Interviewer: The target is an addiction module antidote of the HigA family, from Betaproteobacteria, and the binder is a nanobody. Each chain is numbered sequentially from its first residue.
Target sequence: MGMHNPPHPGQLIQHEVIVPLGLSLEQAADKFQVDVQYLGAVLAGQVELSTELAKGLEDAGVSTARAWLAMQSAFDRSRAV
Starting nanobody: QVQLQESGGGLVQPGGSLRLSCAASGSSLITYSVGWYRQDPGKGRELVALILPDLKTIYAGSVKGRFTISRDNAKNTVYLEMSSLKPEDTAVYYCNAARKIAAPVYLSFWGQGTQVTVSS

Modelled complex:
Amino acid sequence: MGMHNPPHPGQLIQHEVIVPLGLSLEQAADKFQVDVQYLGAVLAGQVELSTELAKGLEDAGVSTARAWLAMQSAFDRSRAV
Amino acid sequence: QVQLQESGGGLVQPGGSLRLSCAASGSSLITYSVGWYRQDPGKGRELVALILPDLKTIYAGSVKGRFTISRDNAKNTVYLEMSSLKPEDTAVYYCNAARKIAAPVYLSFWGQGTQVTVSS
């Protein structure tokens, strides 16, 4: 049974990771080792979470890459219906 | 210091094509990530397409398959090739160039914008 209206993964990253850690966009981009403009777009829900970002989150100790990619897939499925 | 100048905007019919240019002076863009953004009146700028220094490209879902971003190092220019244009693509388009100096310190520069209008 899938999630009803799952959020874009960027919303979860913003509210559950970045805000609690007190990170700026630039600090988060450095921490997750991704481009700052790309990260901004993911957090705004404009682009999908890449495997690179999923790995950066995992390497920083934030859940697993598999979990983040699964959230992206769930979001994509909810939009396709 | 980098100065960016967008050009190539205009009025086009739905289904049409345009090529936007973001020409840089002052410094080479080769180490910058360069993004095209667009802005509706009264709203913030949203990313449309991004090209990284290693030439990886990223697109917003709404333009994937219709827009292509590319870089011409000889002309110090980044392009946005827009096809299958829709009325909802109407906006002012801006380019931004950014690069890391020392984490978390970045340089970021914006152009002045070019209007794209898609209308019958």
């Amino acid at each position: 049974m899938g999630m009803h209206n799952p959020p874009h993964p960027g919303q979860l990253i913003q509210h559950e990771v970045i805000v609690p850690l007190g990170l700026s966009l630039e600090q988060a981009a450095d921490k997750f080792q991704v481009d700052v403009q790309y990260l901004g777009a993911v957090l705004a829900g404009q682009v999908e979470l890449s495997t690179e970002l999923a790995k950066g989150l995992e390497d920083a100790g934030v859940s697993t890459a598999r979990a983040w990619l699964a959230m992206q897939s769930a979001f994509d499925r909810s939009r396709a219906v | 210091q980098v100065q960016l100048q967008e050009s190539g905007g205009g009025l086009v019919q739905p289904g049409g094509s345009l090529r936007l240019s973001c020409a840089a002076s002052g410094s080479s863009l080769i180490t910058y990530s360069v993004g095209w953004y667009r802005q509706d009146p009264g709203k913030g700028r949203e990313l449309v397409a991004l090209i990284l220094p290693d030439l990886k490209t990223i697109y917003a879902g709404s333009v994937k398959g219709r827009f292509t971003i590319s870089r011409d190092n000889a002309k110090n220019t980044v392009y946005l090739e827009m096809s299958s244009l829709k009325p909802e693509d109407t906006a002012v388009y801006y380019c931004n160039a950014a690069r890391k100096i020392a984490a978390p310190v970045y340089l970021s520069f914006w152009g002045q914008g070019t209007q794209v209008t898609v209308s019958s």
Every structure and every change in binding discussed here is a model's estimate; none of it is measured at the bench.

Interviewer: The first variant carries S33N and G35Q, both in CDR1. What happens?

Designer: It is predicted to impair binding severely, so the start remains the running best. Ser33 hydrogen-bonds to the target's Asp35 and Gln37, and its backbone also bonds to Gln37. Gly35 only grazes Gln37. With both edits, the model finds no placement it trusts. Both new side chains are bulkier, so crowding is a plausible cause, though the two edits can't be separated.

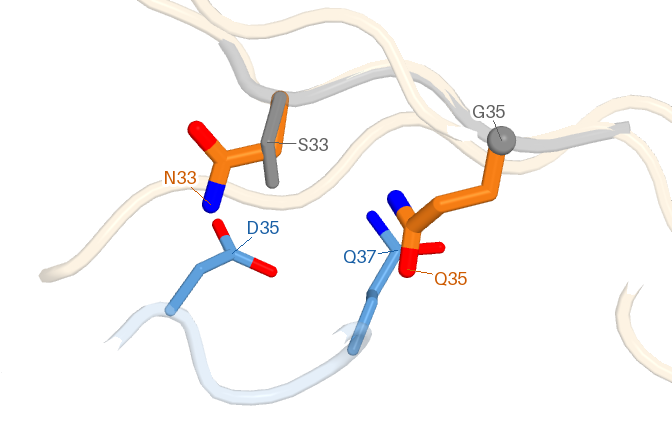
S33N and G35Q near target residues Asp35 and Gln37, with the old side chains in gray, the new ones in orange and the target in blue; the variant is laid onto the earlier design's pose. Only one of the repeated predictions is pictured each time, with dashes for its possible hydrogen bonds; the text follows the consensus of the predictions, so the two can differ.

Interviewer: Next come G35N, again in CDR1, and Y106L in CDR3. How do they fare?

Designer: This pair, too, is predicted to impair binding severely, and the running best stands. Tyr106 lies against the target's Glu26 and Val36 before the edit; afterwards no reliable pose emerges. Leucine loses tyrosine's aromatic ring, which may matter here, but Asn35 could equally be at fault.

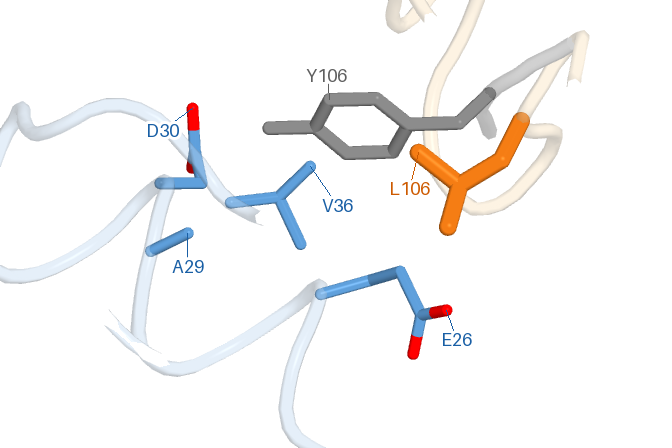
Y106L near target residues Glu26, Ala29, Asp30 and Val36, with the variant laid onto the earlier design's pose.

Interviewer: Then Y59I in CDR2 with A98S in CDR3?

Designer: Together they are predicted to improve binding, and both carry forward into a new running best. Residue 59 makes only light contact with the target's Val47, before and after. Ala98 merely brushes Gln37, whereas Ser98 hydrogen-bonds to it. A small polar side chain plausibly suits the polar glutamine, though the pair is only tested together. Glu46, in the framework, also settles against the target's Gln46.

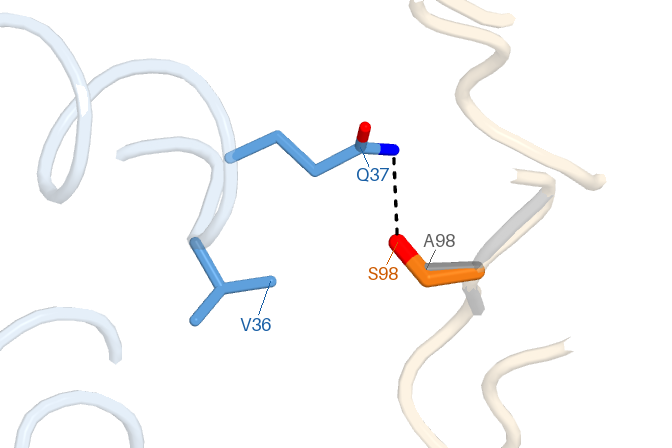
A98S near target residues Val36 and Gln37.

Interviewer: What about S98N and P104A, both in CDR3?

Designer: The combination is predicted to impair binding, so Ser98 and Pro104 stay. Asn98 touches Gln37 but loses serine's hydrogen bond. Ala104 still reaches Glu26 and Gln27, as proline does. Elsewhere, Ser33's backbone bond to Gln37 disappears, along with the contacts of Tyr37 on Gln37 and Ala103 on Asp30. Asparagine's extra size may disturb this crowded patch around Gln37.

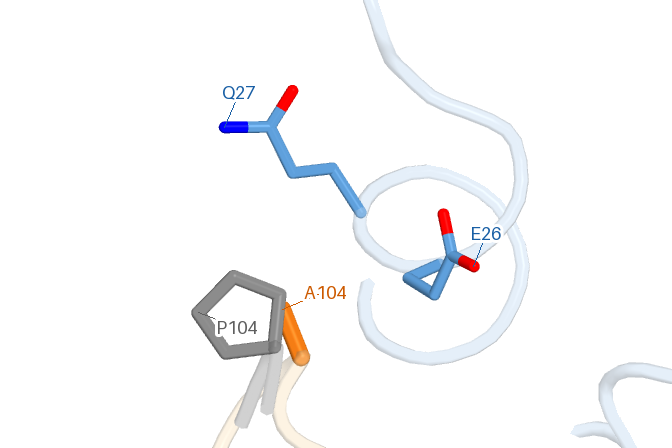
P104A near target residues Glu26 and Gln27.

Interviewer: P104A returns, now with K56R in CDR2. Does the new partner matter?

Designer: It seems to: this variant is predicted to improve binding, and both edits join the running best. Arg56 keeps the salt bridge that Lys56 makes with the target's Glu52, as its positive charge allows. Ala104 keeps Gln27 but gives up Glu26, and Ala103 again loses Asp30. The contacts don't explain the gain. Still, P104A sits in both this variant and the previous one, each built on the same design, so Asn98 looks the likelier burden there.

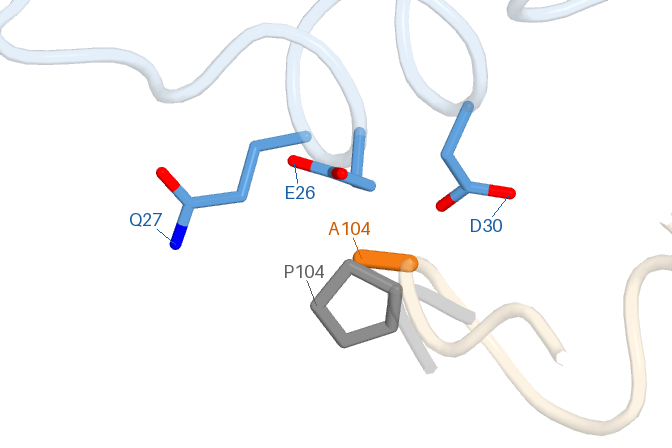
P104A near target residues Glu26, Gln27 and Asp30.

Interviewer: Now G35A in CDR1 and K100I in CDR3?

Designer: They are predicted to impair binding severely, and neither is kept. Lys100 forms a salt bridge with the target's Asp30; Ile100 instead rests on Leu43 and Ala44, in a shifted pose. Ala35 has no lasting contact, and framework Lys64 loses its salt bridge with Glu48. Isoleucine has no charge to pair with Asp30, a likely part of the problem.

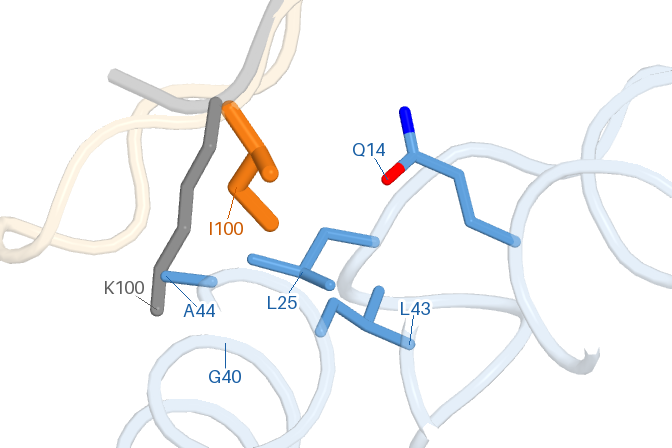
K100I near target residues Gln14, Leu25, Gly40, Leu43 and Ala44, with the old binder laid onto the new pose.

Interviewer: V34Y in CDR1 and S98R in CDR3 both bring in large side chains. What do they do?

Designer: They are predicted to impair binding severely, leaving the running best unchanged. Val34 touches Gln37 only lightly and Ser98 hydrogen-bonds to it; with the edits, the model can't commit to a binding pose. The added bulk beside Gln37 may be too much, though either residue could be responsible.

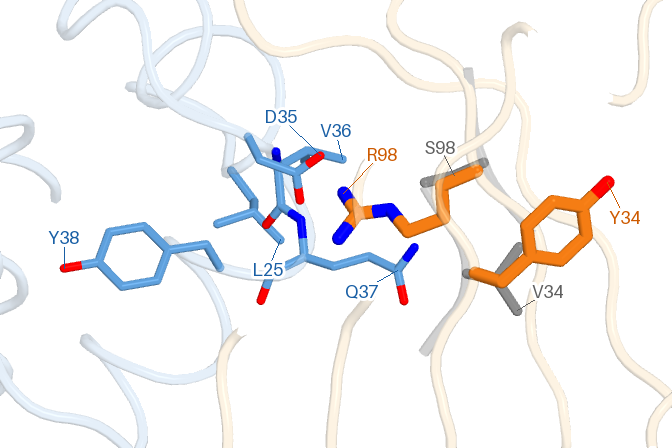
V34Y and S98R near target residues Leu25, Asp35, Val36, Gln37 and Tyr38, with the variant laid onto the earlier design's pose.

Interviewer: Next, N96P and L107E, both in CDR3?

Designer: This variant is predicted to improve binding, and both edits carry forward. That is surprising on contacts alone: Asn96 hydrogen-bonds to Gln37, while Pro96 only skims it. Residue 107 has no steady contact with the target either way, and the Lys64 salt bridge with Glu48 is lost. The contacts don't account for the gain.

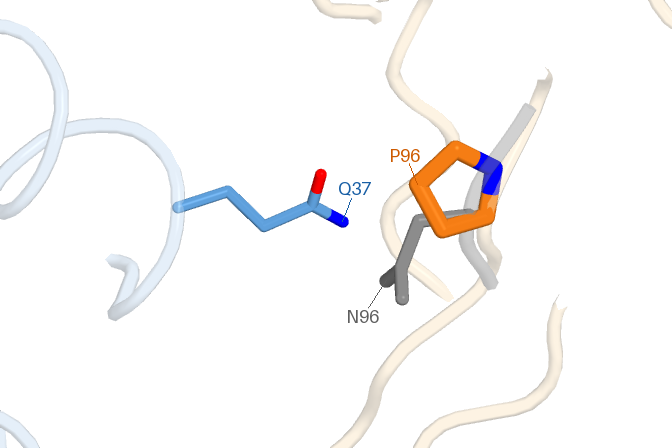
N96P near target residue Gln37.

Interviewer: And G35Y in CDR1 with P96L in CDR3?

Designer: It is predicted to impair binding severely, so Gly35 and Pro96 remain. Yet the new side chains touch more: Tyr35 hydrogen-bonds to Asp35 and lies on both Asp35 and Gln37, and Leu96 presses on Gln37. Lys64 regains Glu48, and Ala104 regains Glu26. In exchange, Ser33's backbone bond to Gln37 goes, as do Tyr37's packing on Gln37 and Glu46's on Gln46. The larger side chains probably displace existing contacts.

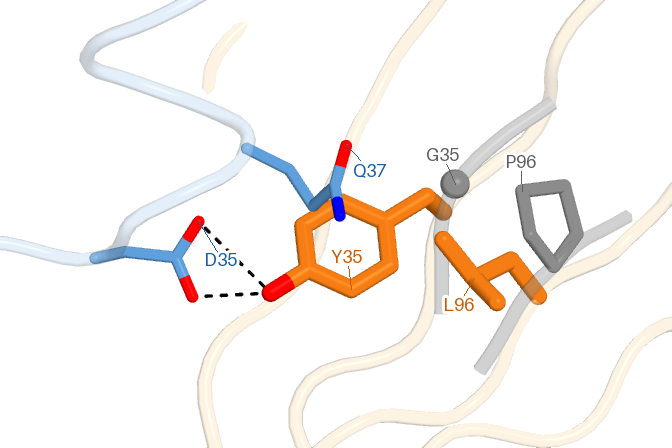
G35Y and P96L near target residues Asp35 and Gln37.

Interviewer: L50M in CDR2 with S98V in CDR3?

Designer: Also predicted to impair binding severely, and dropped. Leu50 sits against the target's Gln37 and Tyr38, and Ser98 hydrogen-bonds to Gln37. The variant gives no dependable pose. Valine's side chain can't replace serine's hydrogen bond, a possible reason, but L50M is untested alone.

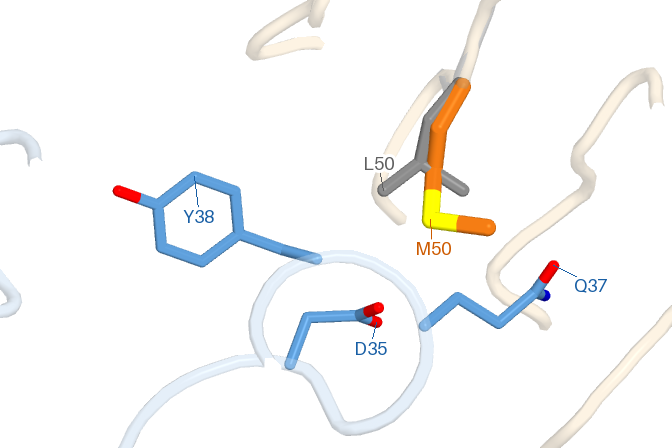
L50M near target residues Asp35, Gln37 and Tyr38, with the variant laid onto the earlier design's pose.

Interviewer: Two CDR2 edits follow, L50Y and R56K. How do they do?

Designer: They are predicted to impair binding severely, and the running best holds. Tyr50 keeps Gln37 but trades Tyr38 for Asp35. Lys56 no longer holds Glu52, though it carries the same charge as arginine. Ser33's backbone bond to Gln37 and Glu46's contact with Gln46 also vanish. Tyrosine's size may be what upsets the neighbors.

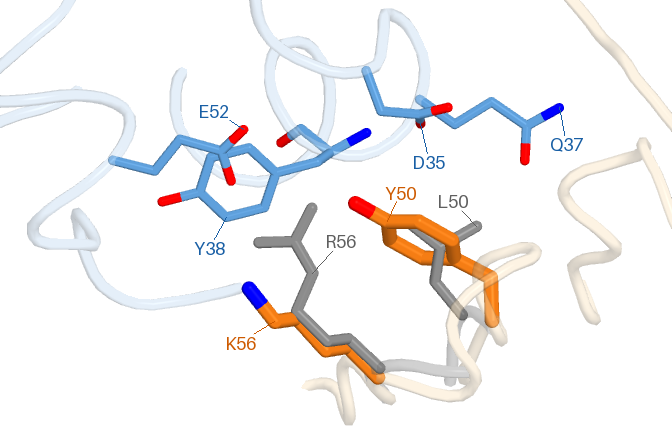
L50Y and R56K near target residues Asp35, Gln37, Tyr38 and Glu52.

Interviewer: I58L in CDR2 and Y106F in CDR3 are gentler swaps. Are they tolerated?

Designer: Not according to the model: the pair is predicted to impair binding, though less drastically than many others, and isn't kept. Leu58 holds Tyr38 but loses Val47. Phe106 keeps Glu26 and Val36 and adds Ala29, while Ser98 gains packing on Gln37 and Glu46 leaves Gln46. Losing Val47 may contribute; Phe106's own contacts show no deficit.

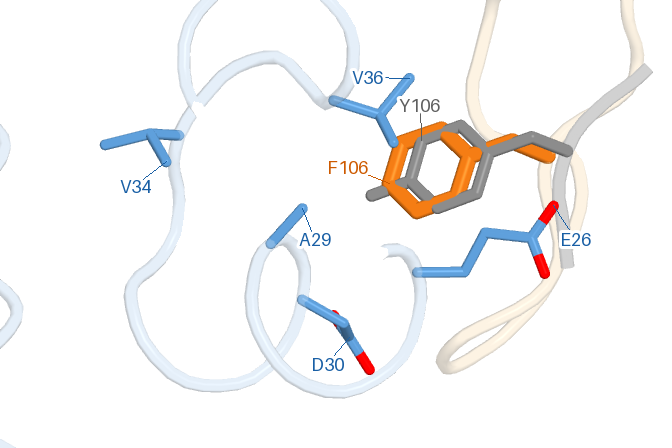
Y106F near target residues Glu26, Ala29, Asp30, Val34 and Val36.

Interviewer: L50H in CDR2 with K100R in CDR3?

Designer: It is predicted to impair binding severely, and the running best stays put. Leu50's contacts with Gln37 and Tyr38 and Lys100's salt bridge with Asp30 give way to an unresolved pose. Arginine keeps the positive charge, so polar His50 replacing a greasy leucine is one suspect, but the pair doesn't settle it.

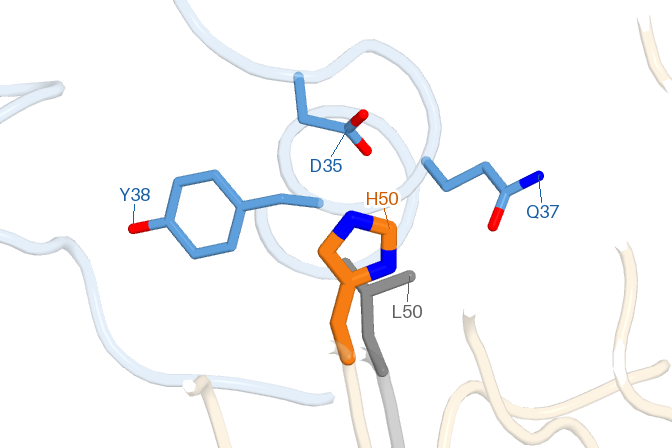
L50H near target residues Asp35, Gln37 and Tyr38.

Interviewer: L50M again, now with A104H in CDR3?

Designer: Again predicted to impair binding severely, and again set aside. Met50 keeps both of leucine's contacts. His104 holds Gln27 and adds packing and hydrogen bonds to Asp30, one through its backbone. Lys64 regains Glu48, Tyr106 bonds to Asp30, and Ser98 packs on Gln37. The contacts don't explain the loss; they show that more contacts need not mean better predicted binding.

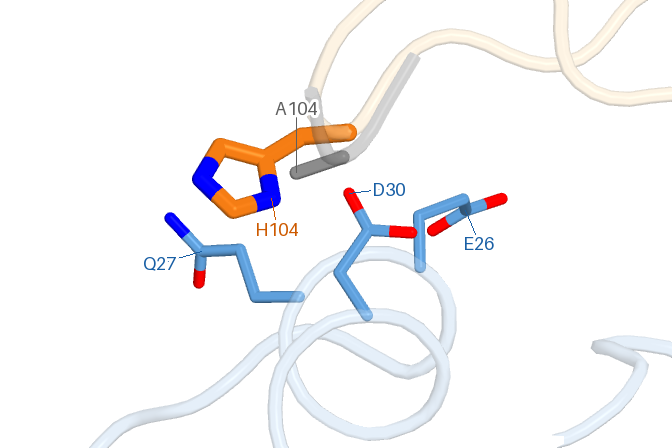
A104H near target residues Glu26, Gln27 and Asp30.

Interviewer: V34P in CDR1 and P96M in CDR3?

Designer: They are predicted to impair binding severely, so Val34 and Pro96 stay. Pro34 loses its light touch on Gln37, while Met96 packs there more fully. Ser33 drops its hydrogen bond to Asp35, and Glu46 leaves Gln46. Losing that polar contact may hurt, but which edit causes it is unclear.

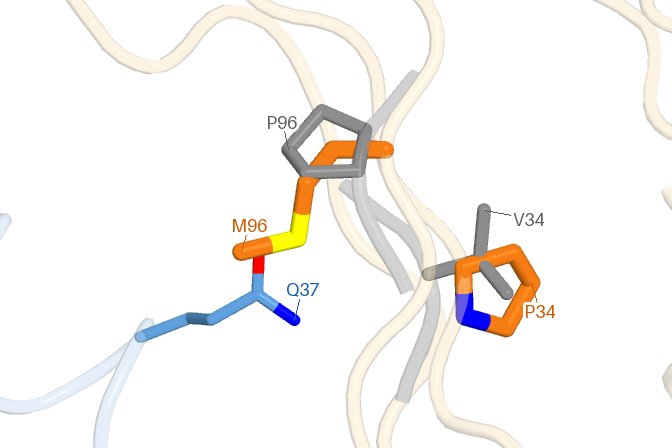
V34P and P96M near target residue Gln37.

Interviewer: L52N in CDR2 and Y106M in CDR3?

Designer: Predicted to impair binding severely, and not adopted. Leu52 rests on Asp35, and Tyr106 on Glu26 and Val36; the variant has no credible pose. It swaps a greasy side chain for a polar one and removes an aromatic ring, and either change could be to blame.

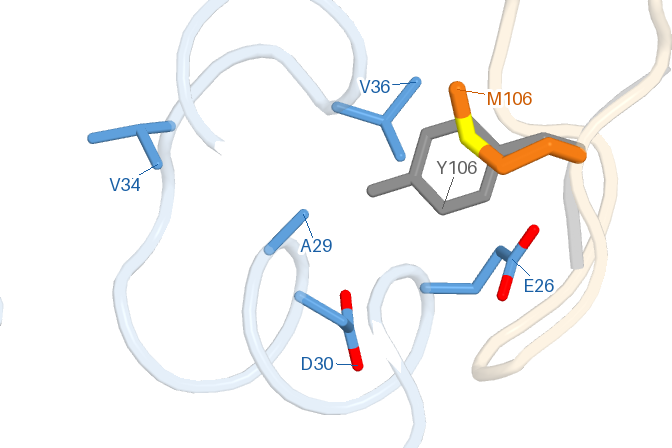
Y106M near target residues Glu26, Ala29, Asp30, Val34 and Val36, with the variant laid onto the earlier design's pose.

Interviewer: And S33F in CDR1 with K100Y in CDR3?

Designer: This one is predicted to impair binding severely, and the running best survives. Ser33 bonds to Asp35 and, through its backbone, to Gln37; Lys100 pairs with Asp30. No convincing pose remains. Phenylalanine is bulky and can't hydrogen-bond through its side chain, and tyrosine lacks lysine's positive charge, so both are suspects.

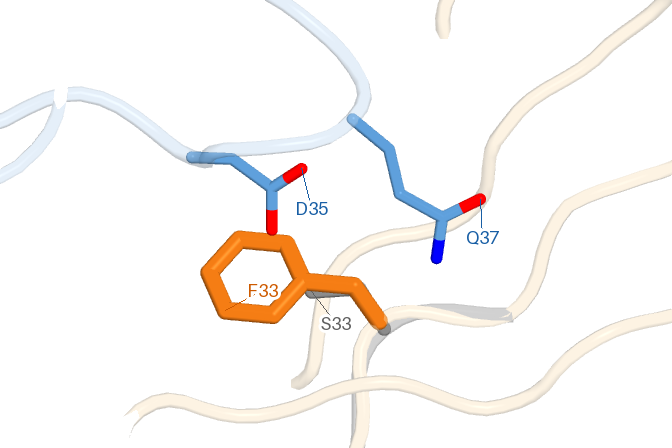
S33F near target residues Asp35 and Gln37, with the variant laid onto the earlier design's pose.

Interviewer: Which design is the overall best, then?

Designer: The one carrying Y59I, A98S, K56R, P104A, N96P and L107E. It is predicted to bind far better than the start.
Best design: QVQLQESGGGLVQPGGSLRLSCAASGSSLITYSVGWYRQDPGKGRELVALILPDLRTIIAGSVKGRFTISRDNAKNTVYLEMSSLKPEDTAVYYCPASRKIAAAVYESFWGQGTQVTVSS

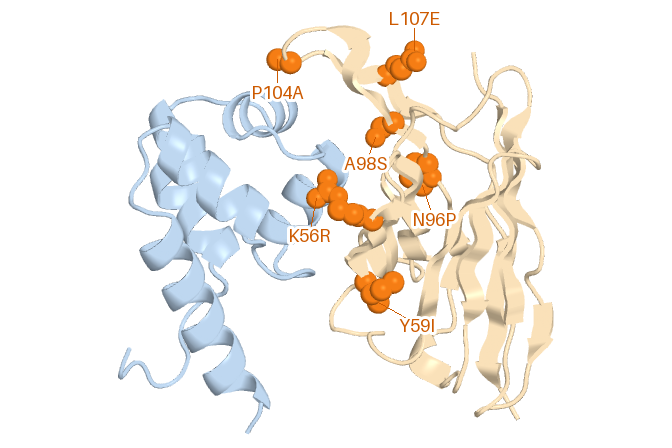
The whole complex, with the target in pale blue, the binder in pale orange and the side chains that differ from the start as orange spheres.

Interviewer: So what does this target want from a binder?

Designer: The predictions favor a compact, polar fit around the target's Gln37. Ser33 and Ser98 hydrogen-bond there or to neighboring Asp35, and every larger replacement tried at either position comes out worse. Gly35 also looks best left alone: Gln, Asn, Ala and Tyr all fail there, though always alongside another edit.

Beside that patch, greasy side chains serve well: Leu50 on Gln37 and Tyr38, Leu52 on Asp35, and Ile58 on Tyr38 and Val47. Met, Tyr and His all do badly at 50, again in pairs. At 106, an aromatic tyrosine against Glu26 and Val36 is favored; Leu, Met and even Phe accompany losses.

The target's acids call for positive charge: Lys100 for Asp30, and Arg56 for Glu52. Charge alone may not suffice, since K100R and R56K both sit in failing variants. The Lys64 salt bridge with Glu48 seems dispensable, as it is absent from the best design.

In CDR3, the model prefers Pro96 and a small Ala104, for reasons the contacts leave open. What to avoid is bulk near Gln37, loss of charge opposite Asp30, and adding contacts for their own sake. Since the edits always come in pairs, these remain leanings, not proofs.